# Varying a nanobody against L-rhamnose mutarotase

The target is L-rhamnose mutarotase from the Terrabacteria group: MTRVCFQLRIDPDRLDEYRHRHAAVWPEMLRELEASGRRNYSLFLRPDGLLIGYYETDSATASDAHLAQSRVAAIWEEYMADLFVGRSGRADQAAITLEEVFHLEDQLAELDQHHPHAGTTPPLDDSDPNEGER

The starting nanobody, numbered sequentially along its chain: QVQLQESGGGLVQAGGSLRLSCAASGSFSGLIYAGWYRQAPGKQRELVAAIFGSGSTEYANSVKGRFTISRDNAANTVYLQMNSLKPEDTAVYYCNVYLLKPSGTLTEYWGQGTQVTVSS

This is the structural model for those sequences.
């Protein structure tokens, strides 16, 4: 599983229109995103027009290939094109991918490999193992 | 209901011209995309030309400079003007549209196909 984070720039004067068009994305576009293998897909918008996207997939290459071949995705991208700053072409092909520098669960799993005692404490021995309190 | 009415095909000599039409009618709020595809015997269906709601167009390399796609928004009709026709343009041409329904659903429709035959 791969985590993908990317950024794009929305025209700051068109943010309300951007929000409006994403309030009820076409069901056909939602199905294409799902079919492309993208999960946990969210878009976050800063007031100055910075857009941050995040999703998870088993293969970013396969997901990109599916969407590049999708007529529905192409129609959606053309429908959205007037909201983006300074670029011609598809927005999903102009996105800047961001480097992952931290993932909590990866580092927790590494700790479990080096400290495997967590959650494996044996049951108490009924043959009178006296543990001083304290 | 949505209906597509295709017209304009036929037999023409090489170097001639034809104009294909595809008119959409019925219950929808917008024609968001229209395209013409063609399929020759034994070949896969291929995109010939497309026009988006924005007015942006796409063309197959084999038809650039000879074919022009256009639309009449008031009539919900798309046209393919085919000039300087060649025998290799012989195929069944299919209109393909995506219509936005009042419900917010984007729905794909295909025409029945129109034969274009270009004689040498």
């Amino acid at each position: 599983m791969t985590r993908v984070c990317f950024q794009l720039r929305i025209d700051p004067d068109r943010l309300d229109e951007y929000r409006h068009r994403h309030a009820a994305v076409w069901p056909e576009m939602l199905r294409e995103l799902e079919a492309s293998g993208r999960r946990n897909y969210s878009l976050f918008l800063r007031p100055d027009g910075l857009l941050i996207g995040y999703y998870e997939t088993d293969s970013a290459t396969a997901s990109d290939a599916h969407l590049a071949q999708s007529r529905v995705a192409a129609i959606w991208e053309e429908y959205m094109a007037d909201l983006f700053v300074g670029r011609s072409g598809r927005a999903d092909q102009a996105a800047i991918t961001l480097e992952e520098v931290f993932h909590l669960e990866d580092q927790l799993a590494e700790l479990d490999q080096h400290h495997p005692h967590a959650g494996t404490t044996p049951p108490l021995d009924d043959s009178d193992p006296n543990e001083g309190e304290r | 209901q949505v209906q597509l009415q295709e017209s304009g095909g036929g037999l023409v000599q090489a170097g001639g011209s034809l104009r294909l039409s595809c008119a959409a009618s019925g219950s929808f709020s917008g024609l968001i995309y229209a395209g013409w595809y063609r399929q020759a015997p034994g070949k896969q269906r291929e995109l010939v030309a497309a026009i988006f709601g924005s007015g942006s167009t796409e063309y197959a390399n084999s038809v650039k400079g000879r074919f022009t796609i256009s639309r009449d928004n008031a009539a919900n009709t798309v046209y393919l003007q085919m000039n300087s026709l060649k025998p290799e343009d012989t195929a069944v041409y299919y209109c393909n549209v995506y219509l936005l329904k009042p419900s917010g659903t984007l729905t794909e429709y295909w025409g029945q196909g129109t034969q274009v035959t270009v004689s040498s």

All structures and binding changes here are computed, not measured.

## Tyr33Arg and Glu58Gln

The binder's Tyr33, in CDR1, hydrogen-bonds to the target's Arg71 and rests against Ile75, while Glu58, in CDR2, forms a salt bridge with the same arginine. Which way do Tyr33Arg and Glu58Gln push predicted binding?

Sharply downward. The variant has no reliable pose, and the start remains the working design. Putting a positive charge beside Arg71 while removing its negative partner probably creates repulsion.

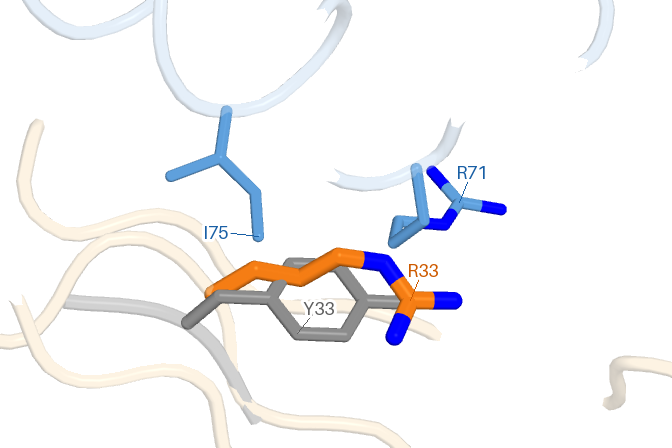
Tyr33Arg overlaid on the earlier pose near Arg71 and Ile75, with the old side chain gray, the new one orange and target residues blue. Dashes in these pictures mark polar contacts in a single prediction; the text counts only contacts that most of the models share.

## Tyr33Glu and Phe52Leu

Tyr33 and CDR2's Phe52 both touch the target's helical Ile75, and Phe52 also reaches Glu78. Where does a variant with Tyr33Glu and Phe52Leu stand against the working design?

Far behind in predicted binding, with no dependable placement. Glutamate could in principle pair with Arg71, but that apparently cannot make up for losing both rings around Ile75.

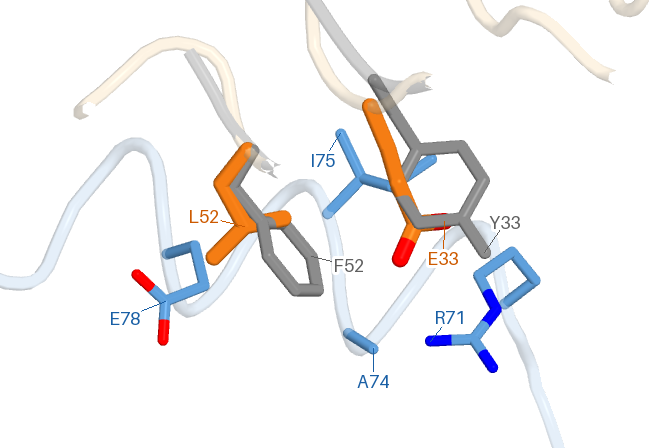
Phe52Leu and Tyr33Glu overlaid on the earlier pose beside the target's Arg71, Ala74, Ile75 and Glu78.

## Tyr33Arg and Leu106Ile

Leu106, in CDR3, lies against the target's Trp26 and Glu28, and its backbone hydrogen-bonds to Glu28. Does Leu106Ile gain affinity when Arg also replaces Tyr33 beside Arg71?

No, predicted affinity falls steeply and the pose is uncertain. Arg33 is again a suspect, so this says little about isoleucine itself.

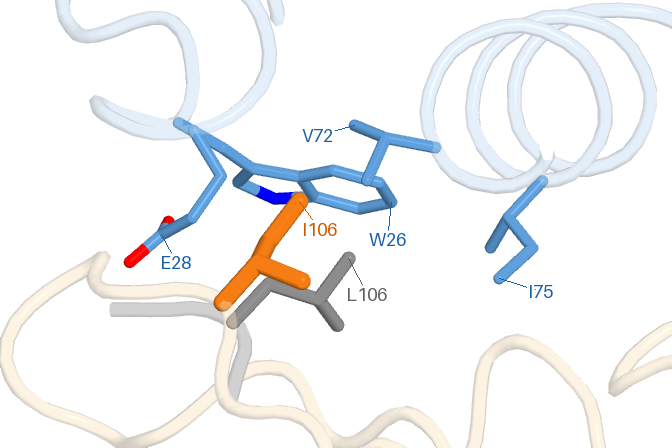
Leu106Ile overlaid on the earlier pose near the target's Trp26, Glu28, Val72 and Ile75.

## Phe52Tyr and Leu106Lys

Phe52Tyr adds a hydroxyl to the ring beside the target's Ile75 and Glu78, and Leu106Lys puts a charge where leucine meets Trp26 and Glu28. Is this an upgrade?

No, it is a large predicted downgrade, without a trustworthy pose. Lysine may fit this partly nonpolar site poorly despite the acid nearby, though either change could be responsible.

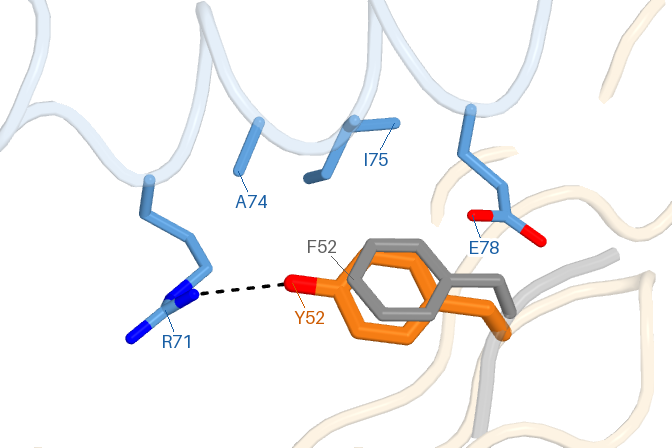
Phe52Tyr beside the target's Arg71, Ala74, Ile75 and Glu78.

## Phe52Trp and Leu106His

Phe52Trp enlarges the ring against the target's Ile75, while Leu106His sets a polar ring next to Trp26. In which direction does binding move?

Far down, by prediction, and no pose is convincing. Tryptophan may be too bulky, or histidine a poor stand-in for leucine.

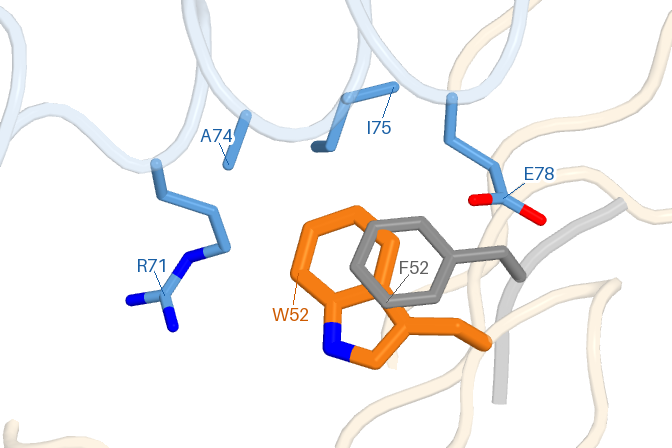
Phe52Trp beside the target's Arg71, Ala74, Ile75 and Glu78.

## Ser54Val and Thr105Ile

CDR2's Ser54 hydrogen-bonds to the target's Glu78, and CDR3's Thr105 only grazes Glu28. How does the variant with Ser54Val and Thr105Ile compare?

It is predicted to trail badly, and its placement is unresolved. Both changes swap a hydroxyl for hydrocarbon near an acid, which could leave those charges short of polar partners.

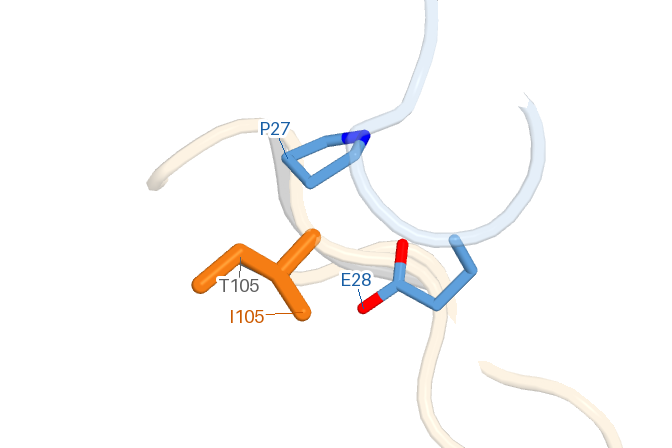
Thr105Ile near the target's Pro27 and Glu28.

## Ser56Gly and Leu106Phe

CDR2's Ser56 also hydrogen-bonds to the target's Glu78. Do Ser56Gly and Leu106Phe, which brings a ring alongside Trp26, improve affinity?

No, they reduce predicted affinity, though less drastically. With the pose in doubt, the lost hydroxyl and the added bulk are both plausible causes.

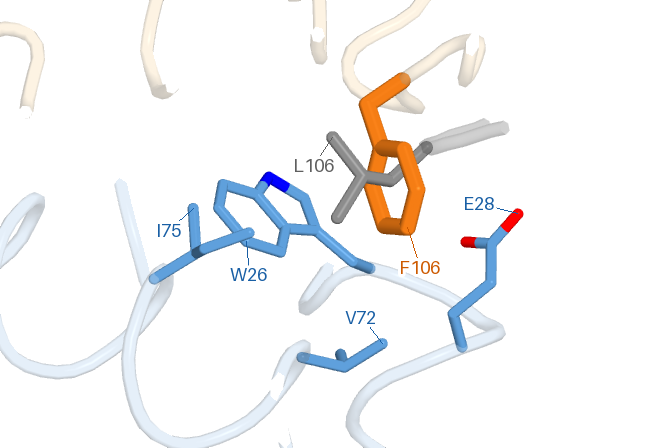
Leu106Phe near the target's Trp26, Glu28, Val72 and Ile75.

## Phe52Tyr and Gly55Ala

Phe52 touches the target's Ile75 and Glu78, whereas Gly55, in the same loop, has no lasting contact. Are Phe52Tyr and Gly55Ala a step up?

Yes, predicted binding improves, and this becomes the working design. Tyr52 keeps the old contacts, reaches Ala74 and hydrogen-bonds to Arg71. Ala55 still makes no steady contact, so tyrosine is the likelier contributor, although alanine could help by stiffening the loop. The result also casts suspicion on Lys106 in the earlier Tyr52 variant.

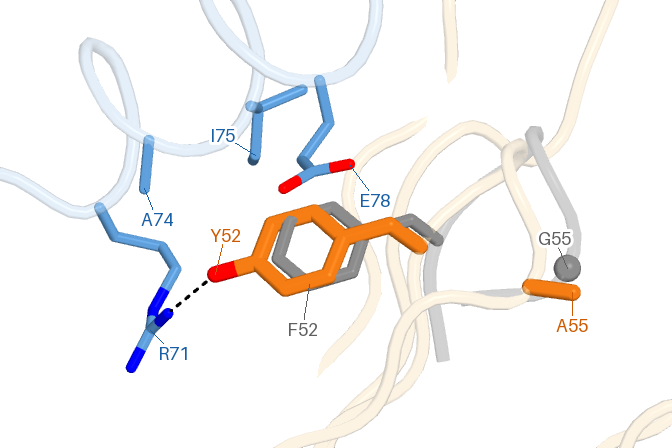
Phe52Tyr and Gly55Ala with the target's Arg71, Ala74, Ile75 and Glu78.

## Tyr33Trp and Ser54Asn

Tyr33 hydrogen-bonds to the target's Arg71, and Ser54 to Glu78. Where do Tyr33Trp and Ser54Asn push binding?

Nowhere much: the prediction stays put, and neither change is kept. Trp33 still touches Arg71 and Ile75 but lacks the hydrogen bond, while Asn54 both bonds to and rests on Glu78. Elsewhere, the binder's Ser56 bonds to Glu78 and Leu106 reaches Val72, but Tyr52 loses its Arg71 bond and Ala74 contact, and the Glu58 salt bridge opens. Gains and losses seem to cancel.

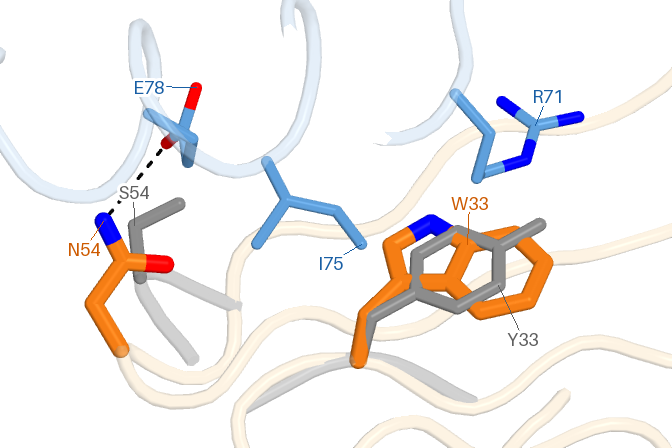
Tyr33Trp and Ser54Asn with the target's Arg71, Ile75 and Glu78.

## Ser56Thr and Gly104Pro

In the working design, Ser56 now only brushes the target's Glu78, and CDR3's Gly104 skims Trp26 and Pro27. Where do Ser56Thr and Gly104Pro place the variant?

Ahead in predicted binding, so both are carried forward. Thr56 hydrogen-bonds to Glu78 and sits against it, and Pro104 meets Trp26. The binder's Thr105 also settles onto Pro27, and Leu106 onto Val72. Proline likely offers tryptophan a nonpolar surface while steadying the loop, and threonine adds a methyl without giving up the hydroxyl. Their shares cannot be separated.

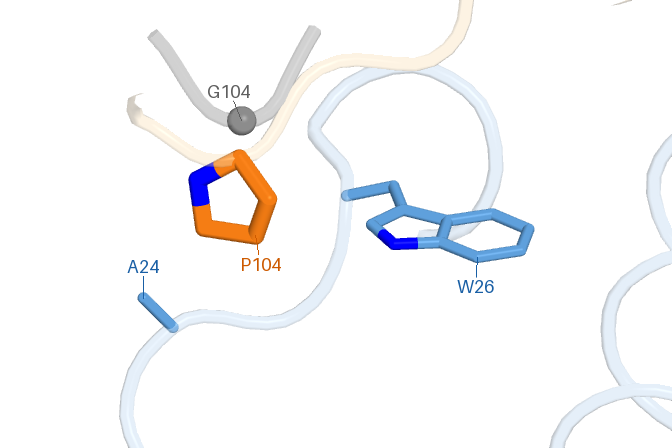
Gly104Pro near the target's Ala24 and Trp26.

## Ser54Tyr and Leu106His

Ser54 bonds to the target's Glu78, and Leu106 now nestles among Trp26, Glu28, Val72 and Ile75. Is there affinity to gain from Ser54Tyr and Leu106His?

No, the predicted loss is large and the pose unreliable. Both His106 variants have fared badly, suggesting a poor match for this greasy site, though Tyr54 may also crowd Glu78.

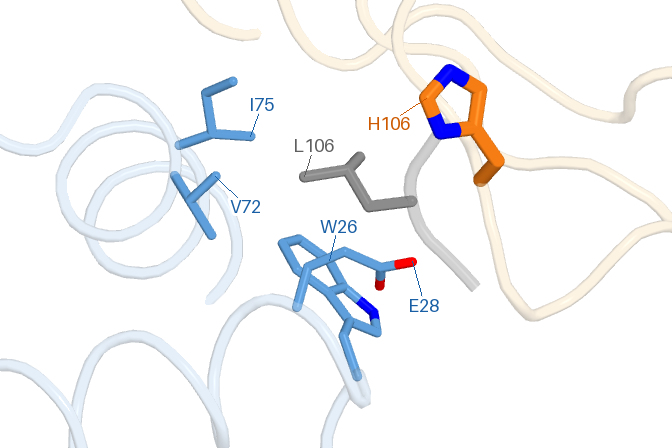
Leu106His overlaid on the earlier pose near the target's Trp26, Glu28, Val72 and Ile75.

## Tyr33Leu and Leu100Gln

Tyr33 spans the target's Arg71 and Ile75, and CDR3's Leu100 leans on Trp26. Do Tyr33Leu and Leu100Gln make an upgrade?

No, a severe predicted downgrade. Leu33 holds only Ile75, and Gln100 leaves Trp26 for Tyr79. The binder's Ile32 shifts from Trp26 to Glu78 and Tyr79, Tyr52 loses Ile75, and Thr56 loses its bond to Glu78, which the Gly53 backbone picks up. The binder seems to slide once its hold on Arg71 and Trp26 loosens.

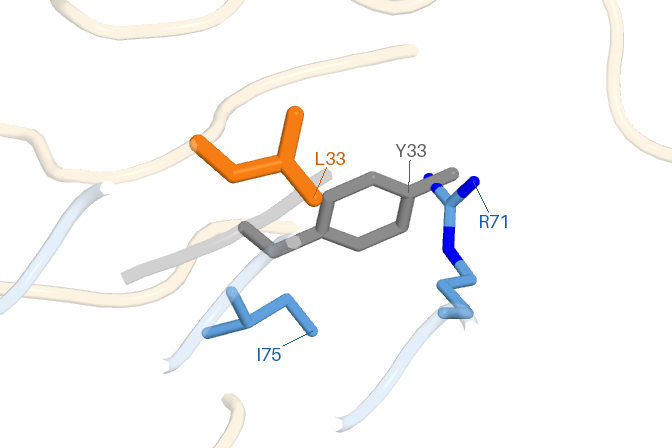
Tyr33Leu beside the target's Arg71 and Ile75.

## Thr56Ile and Pro104Asp

Thr56 hydrogen-bonds to the target's Glu78, and Pro104 rests on Trp26. Which way do Thr56Ile and Pro104Asp take binding?

Steeply down in the prediction, with no settled pose. Isoleucine is wholly nonpolar beside an acid, and aspartate brings charge to an aromatic surface, so either may be mismatched.

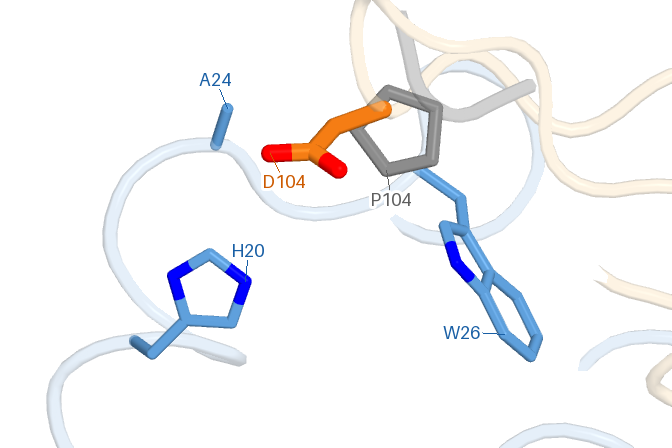
Pro104Asp near the target's His20, Ala24 and Trp26.

## Ile32Val and Leu106Gly

CDR1's Ile32 touches the target's Trp26 and Ile75, as does Leu106. Where does trimming them with Ile32Val and Leu106Gly leave the variant?

Far behind the working design in predicted binding, and without a credible pose. Glycine could still make the backbone bond to Glu28, so lost nonpolar contact or a floppier loop is the likelier explanation.

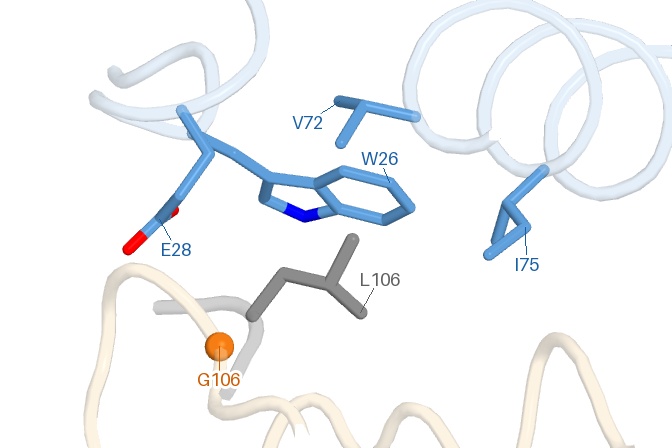
Leu106Gly overlaid on the earlier pose near the target's Trp26, Glu28, Val72 and Ile75.

## Tyr52Glu and Leu106Asp

Tyr52 bonds to the target's Arg71 and covers Ala74, Ile75 and Glu78, while Leu106 sits by Trp26 and Glu28. Do Tyr52Glu and Leu106Asp raise affinity?

No, predicted affinity drops heavily and the placement is doubtful. Each change trades a well-seated side chain for an acid near a target glutamate, probably adding repulsion to lost packing.

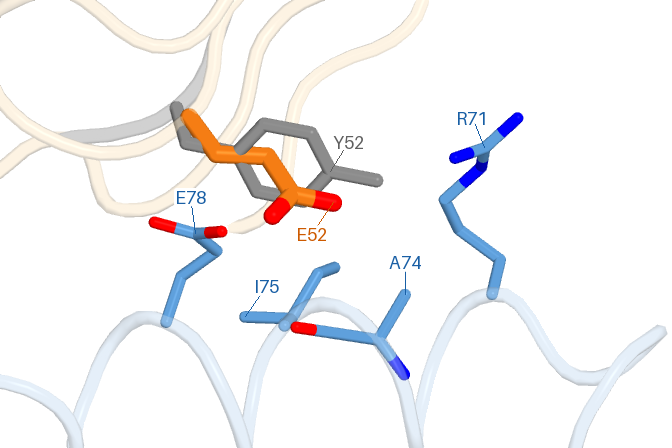
Tyr52Glu overlaid on the earlier pose beside the target's Arg71, Ala74, Ile75 and Glu78.

## Tyr33Phe and Thr56Asp

Tyr33 and Thr56 hydrogen-bond to the target's Arg71 and Glu78, respectively. Are Tyr33Phe and Thr56Asp an upgrade?

No, the prediction is a sideways move, and the working design stands. Phe33 keeps touching Arg71 and Ile75 without the bond, suggesting that the ring matters more than the hydroxyl. Asp56 lies against Glu78 despite their like charges, and the binder's Ile32 reaches Tyr79. The contacts do not fully explain why that repulsion is tolerated.

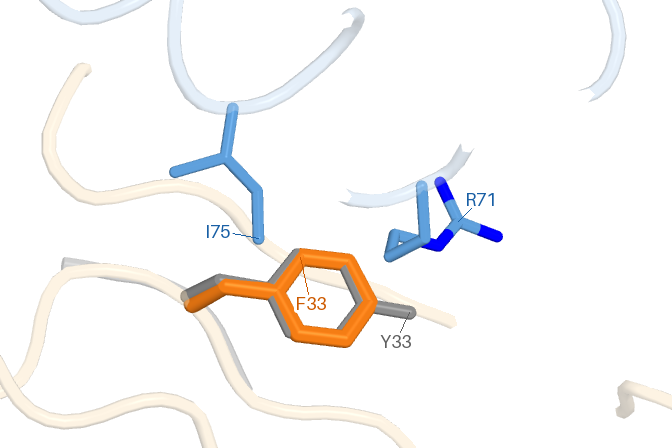
Tyr33Phe beside the target's Arg71 and Ile75.

## Tyr33Leu and Leu106Phe

Tyr33Leu removes the ring beside the target's Arg71 and Ile75, and Leu106Phe adds one by Trp26 and Val72. In which direction does binding go?

Far downward, as modelled, with no dependable pose. Each change has already appeared in a variant that lost ground, consistent with position 33 favoring a ring and 106 favoring leucine's shape.

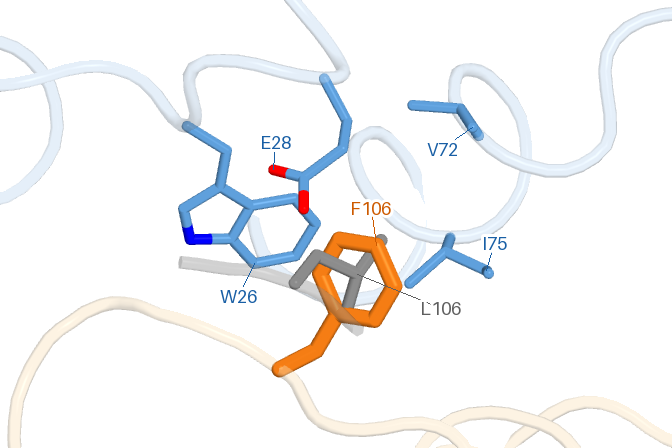
Leu106Phe near the target's Trp26, Glu28, Val72 and Ile75.

## Ile32Leu and Ser54Gly

Ile32 touches the target's Trp26 and Ile75, and Ser54 hydrogen-bonds to Glu78. Where do Ile32Leu and Ser54Gly stand against the working design?

Ahead in predicted binding, and both are kept. Leu32 retains the old contacts and extends to Tyr79, while Gly54 bonds to Glu78 through its backbone. Leucine's branching may fill the space better, and glycine may let the loop approach the acid, but neither is tested alone.

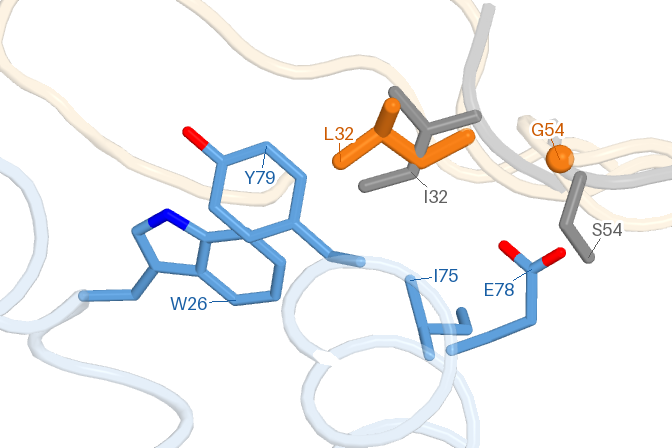
Ile32Leu and Ser54Gly with the target's Trp26, Ile75, Glu78 and Tyr79.

## The resulting design

That last variant is the best overall, with a confidently modelled interface and far better predicted binding than the start. It carries Ile32Leu, Phe52Tyr, Ser54Gly, Gly55Ala, Ser56Thr and Gly104Pro.

Its sequence is: QVQLQESGGGLVQAGGSLRLSCAASGSFSGLLYAGWYRQAPGKQRELVAAIYGGATTEYANSVKGRFTISRDNAANTVYLQMNSLKPEDTAVYYCNVYLLKPSPTLTEYWGQGTQVTVSS

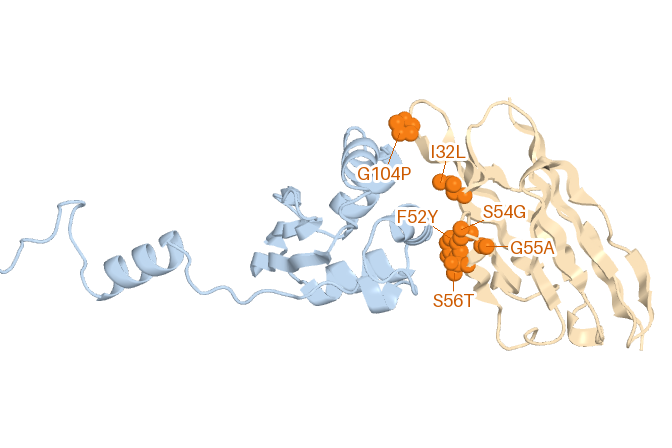
The whole final complex, with the target pale blue, the binder pale orange and side chains that differ from the start as orange spheres.

## What this target wants from a binder

The predictions favor nonpolar cover for the target's Trp26, Val72, Ile75 and Tyr79, supplied by the binder's Leu32, Leu100, Pro104 and Leu106, with Tyr98 resting on Ile75 and Arg71. Leu106 also bonds to Glu28 through its backbone. Every replacement tried there accompanies a predicted loss, although always alongside another change.

Around the target's Arg71 and Ile75, they favor aromatic rings: Tyr at binder position 33, where Phe and Trp appear tolerated, and Tyr at 52. Glu58 adds a salt bridge to Arg71. At the target's Glu78, they favor compact hydrogen-bond donors, namely the Gly54 backbone and the Thr56 hydroxyl.

They weigh against nonaromatic residues at 33, Leu, Trp or Glu at 52, Val or Tyr at 54, Ile at 56, and charge at 104 or 106. Because all changes come in pairs, these warnings are firmest where they recur, at positions 33 and 106.